A minibinder against the DUF2249 domain-containing protein from Spiribacter

The binder covered a largely helical surface on this Spiribacter protein, where leucine, methionine and proline side chains lay among histidines and a border of charged residues, many of them arginines.

Target sequence: MGADYPGGVIDLRLHRPQTRLMLVEQTLAALRPNEDILLVFRERPAHLPGHIHSRYPARFEISPVDEGPEVWSLRVHPLGHPQ

Starting binder, a 94-residue minibinder: LSIKDIVRELLKASEKAYKNGDYGITEVIADVLSGLSLDELIEAYKEGEKIGKREASSPPVYYFFMFALDQAVIAVAYEKFGIPESRIDEIRNA

Computed backbone of the complex, before any changes:
Amino acid sequence: MGADYPGGVIDLRLHRPQTRLMLVEQTLAALRPNEDILLVFRERPAHLPGHIHSRYPARFEISPVDEGPEVWSLRVHPLGHPQ
Amino acid sequence: LSIKDIVRELLKASEKAYKNGDYGITEVIADVLSGLSLDELIEAYKEGEKIGKREASSPPVYYFFMFALDQAVIAVAYEKFGIPESRIDEIRNA
């Protein structure tokens, strides 16, 4: 479906590792409810799901889409929390 | 400073960054790690897992620190030692 990621596809492979946390945090802060995004990685995103879940408990659902070995991706679904 | 001491300082800096919402912490960590040899970089990752798990004040601080450390290690491994990100598990598991 062409509207599966209304918040966009964020390809972290195109960004220096040092900038990825800032990019992810800025993206998450701008998401509206149901504005799902796809995050794309070169390696398994070992620590990012834990970071998001612990910092923003119950604010996002995260599910794997591509599971490697050459491309990894996570769907991030903002739960409805209009502020 | 020993590698353990460096890692403890990085954990303290990461906790402060976490509380302040300072997402530039990965670059600070990478700058510090860029002064290390490859063997020291490998040790810093391993000690980061141990010290972070044992000494972080809370799970959110631990995960924030570990993500930042992991990305900083990826950056230094590539920029200083020419190890591509596709081979980063050689650092993580060494």

The binder's fourth helix supplied most of the contacts, running across the target's P17, L21, H47 and H51. Its Y23 reached from a loop to the target's L21, M22, E25 and R55, and its E27 and E85 formed salt bridges with the target's R16 and R20. All structures and binding effects here came from computation, and none was measured. Each design was made from the best design so far, and its replacements were kept only if it came out ahead.

For the T26Q variant, predicted affinity declined sharply. T26, in the binder's second helix, had rested against the target's Q18. Glutamine kept that contact and added hydrogen bonds to the backbone of the target's R20 and L21, but the binder lost E27's salt bridge to R16 and the contacts of A75 and E79 with Q18. The longer side chain probably made its new bonds at its neighbours' expense.

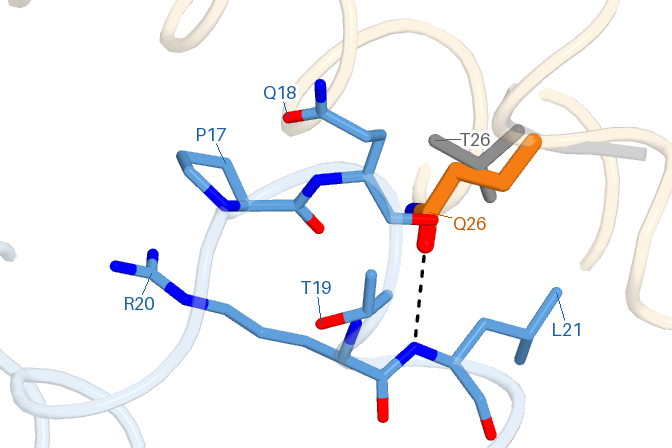
T26Q beside the target's Q18, R20 and L21, with the old side chain gray, the new one orange and target residues blue. Dashes in these pictures mark polar contacts in a single prediction; the text follows the consensus of the predictions, so the two can differ.

V28K/P60A was predicted to be neutral for binding. Binder position 28 made no lasting contact as either valine or lysine, and alanine at 60, in the fourth helix, lay against the target's S54 as proline had. The binder's Y23 also gained a hydrogen bond to the target's E25. The proline ring seemed dispensable when another small residue took its place.

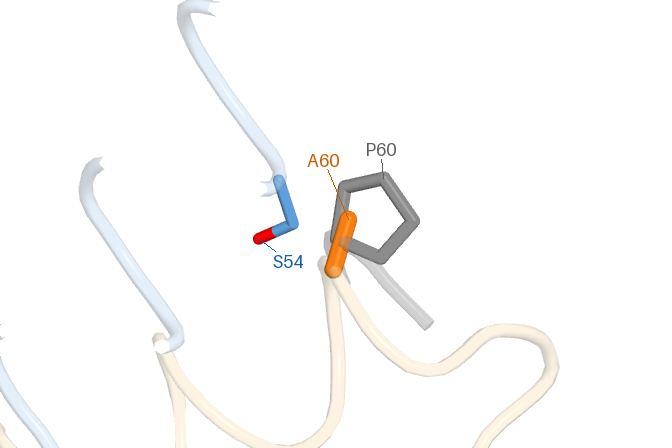
P60A and the target's S54.

With M66W/I74V, modelled engagement of the target was greatly reduced. Both positions lie in the fourth helix. Tryptophan kept methionine's contact with the target's H47 and added a hydrogen bond, while valine still touched P17. The target's E43 gained a salt bridge with the binder's R92 but also came close to its acidic D70 and E85. That repulsion may have contributed, though the two replacements could not be judged separately.

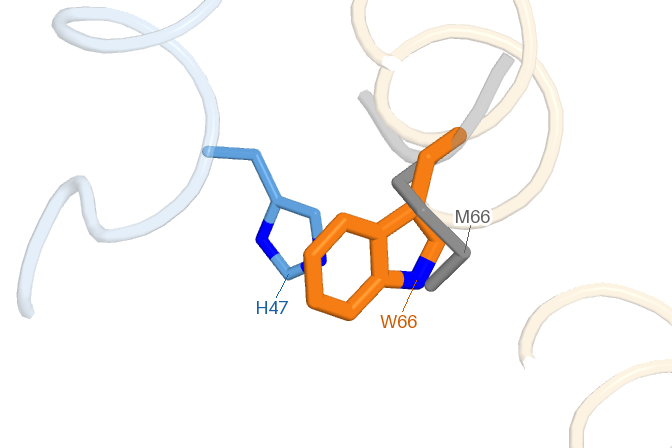
M66W and the target's H47.

The binder bearing E79Q was predicted to perform much like the best design so far. The glutamate, in the fourth helix, had hydrogen-bonded to the target's Q18, whereas glutamine only grazed it, and the binder's Y63 picked up a contact with S54. Neither the charge nor the hydrogen bond at 79 appeared essential.

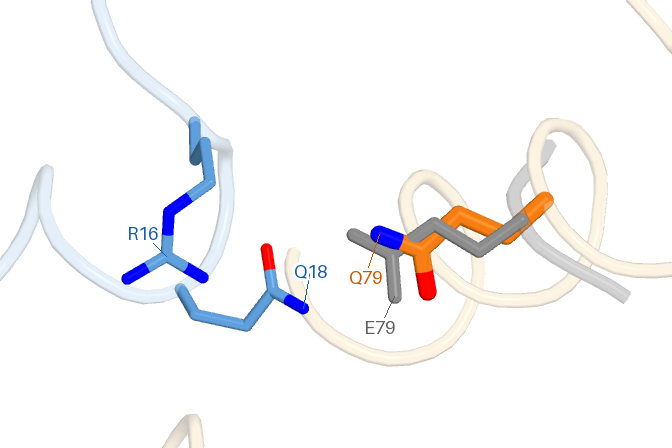
E79Q with the target's R16 and Q18.

Computed affinity fell steeply for Q71F. The binder's glutamine had lain against the target's P17 and hydrogen-bonded to R20. Phenylalanine touched P17, R20 and L21, and the binder's F67 and D70 gained contacts too, but the bond to R20 was gone. I would infer that this spot suits a neutral polar group that can accept a hydrogen bond from arginine, and that extra packing was no substitute.

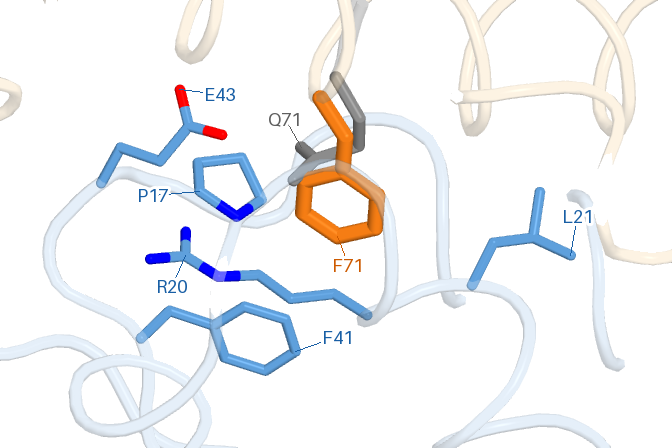
Q71F among the target's P17, R20 and L21.

Y23F was favorable for predicted binding and became the best design so far. Removing the hydroxyl cost this binder loop residue its hydrogen bond to the target's R55, but the ring still sat against L21, M22, E25 and R55. A partly buried hydroxyl must repay the cost of shedding water, and beside leucine and methionine this one may not have done so.

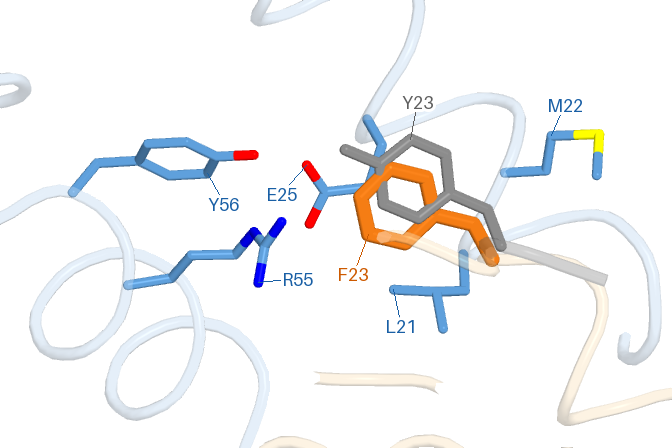
Y23F with the target's L21, M22, E25 and R55.

Y18N/A75I, built on that design, greatly weakened the modelled interaction. The binder's Y18, in the first helix, had packed against the target's R55 and bonded to it through the backbone; asparagine offered a hydrogen bond without the packing. Isoleucine at 75 touched the target's P17 and Q18 as alanine had. Although the binder's F67 and D70 gained contacts, F23 left R55, E27 lost R16 and E79 lost Q18. Either the missing ring or the added bulk could have unsettled the fit.

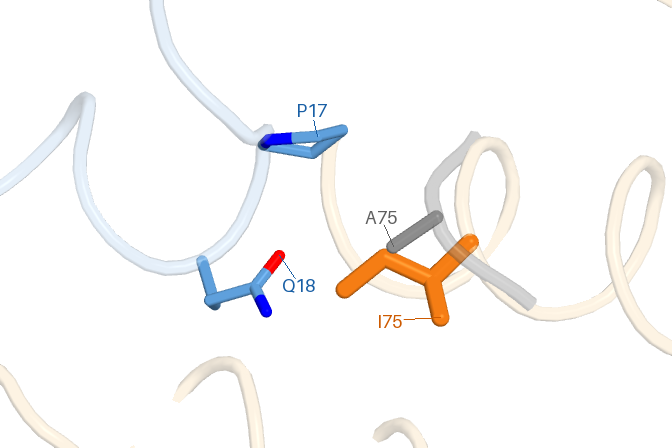
A75I with the target's P17 and Q18.

The binder bearing G21E/R92K outperformed the best design so far in the prediction, and both replacements were carried forward. The loop glycine had hardly reached the target's R55, whereas glutamate formed a salt bridge with it. In the fifth helix, lysine gave up arginine's hydrogen bond to the backbone of the target's R44 and found no regular partner. The binder's D70 gained a hydrogen bond to H47, and Y18 lost its backbone bond to R55. The new charge pair was the likeliest source of the gain, though G21E was never tested alone.

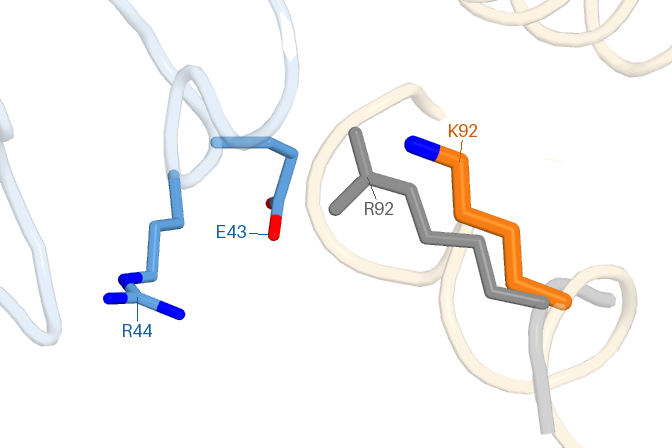
R92K with the target's E43 and R44.

For P60L/E79L, expected affinity dropped a long way. Leucine at binder position 60 still touched the target's S54, and leucine at 79 lost the hydrogen bond to Q18. These small changes did not explain so large a fall. Since alanine at 60 and glutamine at 79 had been tolerated, crowding at the first or a poorly buried hydrophobic group at the second was possible.

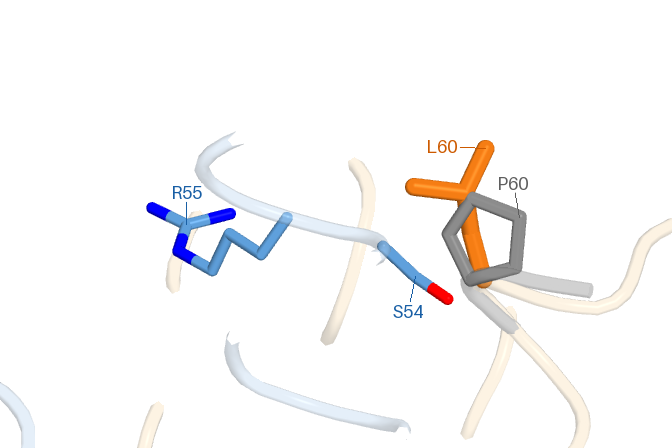
P60L with the target's S54 and R55.

F23L/E79L was computed to be unfavorable for binding. Leucine at binder position 23 retained the target's M22 and E25 but no longer reached L21 or R55, and the binder's E21 lost its salt bridge to R55. L79 again only brushed Q18. An aromatic ring seemed better able to span this patch, although E79L may have shared the blame.

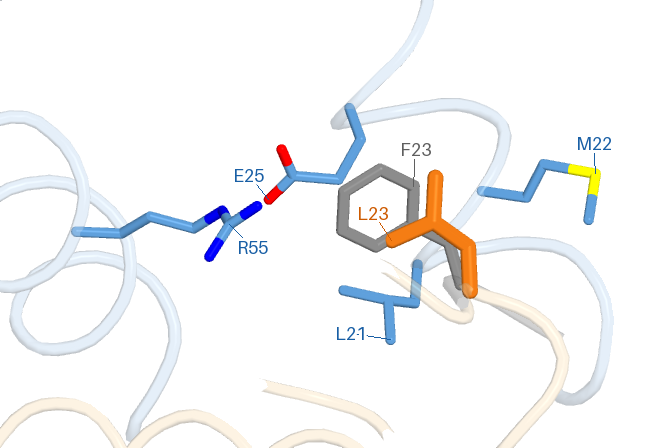
F23L with the target's L21, M22, E25 and R55.

Under I25E/P60Y, predicted engagement was much reduced. The binder's I25, in the second helix, had just grazed the target's L21, and glutamate made no persistent contact. Tyrosine at 60 still lay against S54. The binder's I74 and K92 gained contacts with E43, and its E21 packed against R55, but E27 lost R16. A larger residue at 60 had again accompanied a large loss, though a charge at 25 could also have disturbed the binder's own packing.

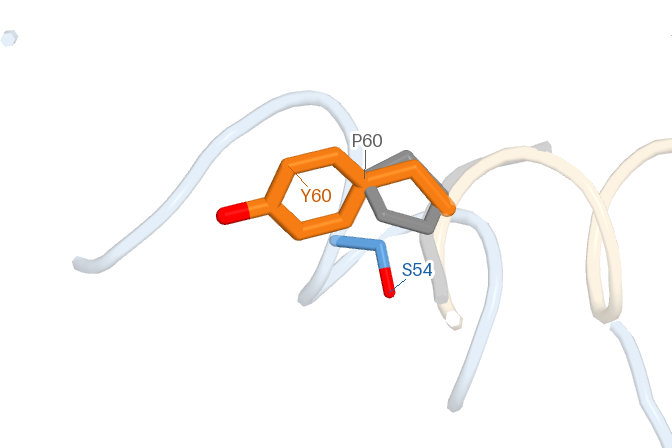
P60Y and the target's S54.

The binder bearing M66Q/E85D was predicted to underperform the best design so far. Glutamine stayed against the target's H47, the shorter aspartate in the binder's loop kept both the salt bridge to R20 and the contact with R42, and I74 gained a contact with E43. With the partners preserved, the contacts gave no clear reason for the decline.

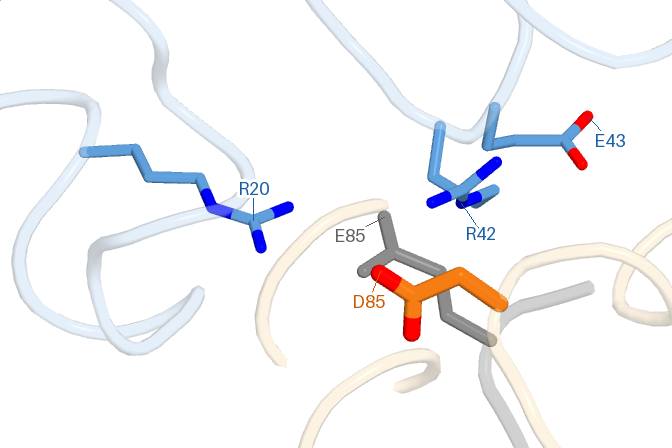
E85D with the target's R20, R42 and E43.

Modelled affinity also declined for E27R/D70N. Reversing the charge at binder position 27, in the second helix, turned the salt bridge with the target's R16 into a meeting of two positive groups, though the contact with Q18 survived. Asparagine at 70 hydrogen-bonded to the target's E43 instead of H47, and the binder's I88 lost its contact with E43. Repulsion was a plausible cause, but it was not isolated.

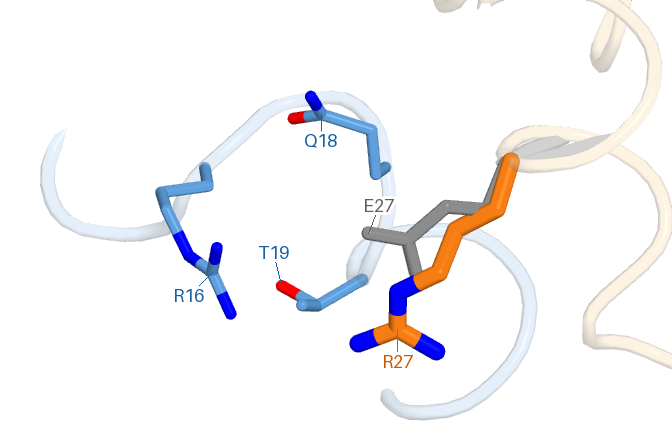
E27R with the target's R16, Q18 and T19.

Q71K/S86P was strongly unfavorable for predicted binding. Lysine at binder position 71 kept P17 and formed a salt bridge with the target's E43, but put a positive charge beside R20 where glutamine had made a hydrogen bond. Proline at 86, in a loop, touched R42 as serine had. Among other shifts, the binder's F23 lost L21, E27 lost R16 and D70 lost H47. As with phenylalanine, giving up the bond to R20 went with a large decline, although the proline may have contributed.

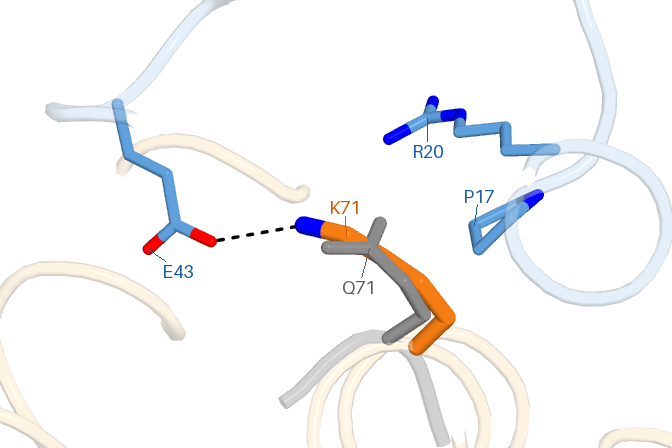
Q71K with the target's P17, R20 and E43.

With A30H/Y63H, computed engagement was reduced. Histidine at 30, in the binder's second helix, packed against the target's Q18, which alanine had scarcely touched. Histidine at 63 kept G50 and H51 but lost H47, which the binder's Y62 now contacted. The links from the binder's E27 to R16, D70 to H47 and A75 to Q18 all disappeared. The result recalled T26Q, where added bulk near Q18 also accompanied lost contacts, but the smaller ring at 63 could equally have mattered.

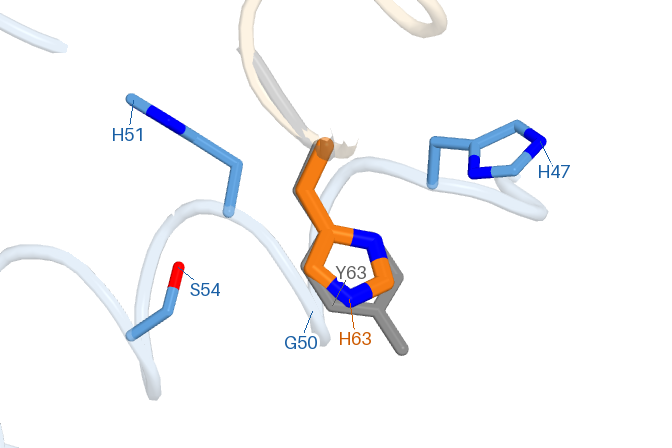
Y63H with the target's H47, G50, H51 and S54.

The binder bearing E21R/Y63G fell far below the best design so far in predicted binding. Arginine at binder position 21 faced the target's R55 with like charge in place of a salt bridge. Glycine at 63 abandoned the tyrosine's packing against H47, G50 and H51, and glycine also tends to destabilize helices. The binder's F67 gained R20, but F23 lost the target's L21, E27 lost R16 and D70 lost H47. Both replacements probably did harm.

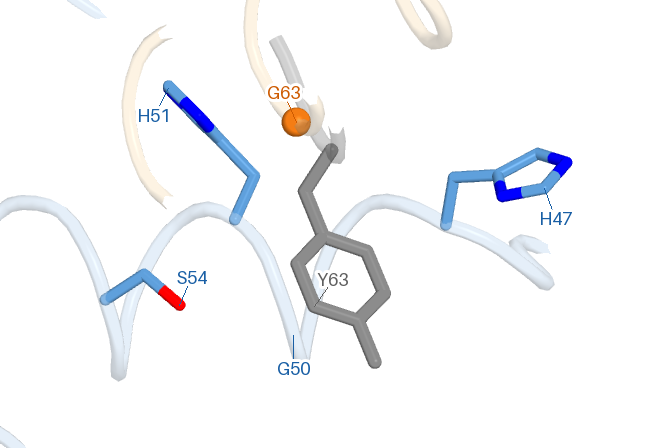
Y63G with the target's H47, G50, H51 and S54.

The best design overall therefore carried G21E/Y23F/R92K. It was predicted to bind far better than the starting binder, and its interface was modelled with confidence.

Final binder: LSIKDIVRELLKASEKAYKNEDFGITEVIADVLSGLSLDELIEAYKEGEKIGKREASSPPVYYFFMFALDQAVIAVAYEKFGIPESRIDEIKNA

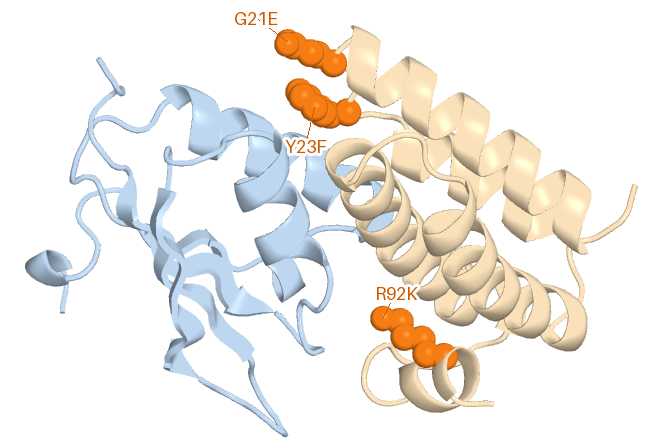
The final complex, with the target pale blue, the binder pale orange and side chains that differ from the start as orange spheres.

For this target, the predictions favored a nonpolar centre with well-matched polar residues around it. The clearest preferences, each from a single replacement, were phenylalanine over tyrosine at binder position 23, against the target's L21 and M22; glutamine over phenylalanine at 71, beside R20; and threonine over glutamine at 26, beside Q18. The binder's F64 and F67 covered the target's L21 and were never varied. Paired replacements gave weaker support for tyrosines at binder positions 18 and 63, methionine at 66, small residues at 30, 60 and 75, and glutamates at 21, 27 and 85, opposite the target's R55, R16 and R20. Binder position 79 accepted either glutamate or glutamine.

The predictions argued against positive charges facing those arginines, extra bulk near the target's Q18 or S54, and stripping the aromatic rings from the interface. They also gave no reason to add contacts for their own sake, since several designs gained a hydrogen bond or salt bridge and still fared much worse.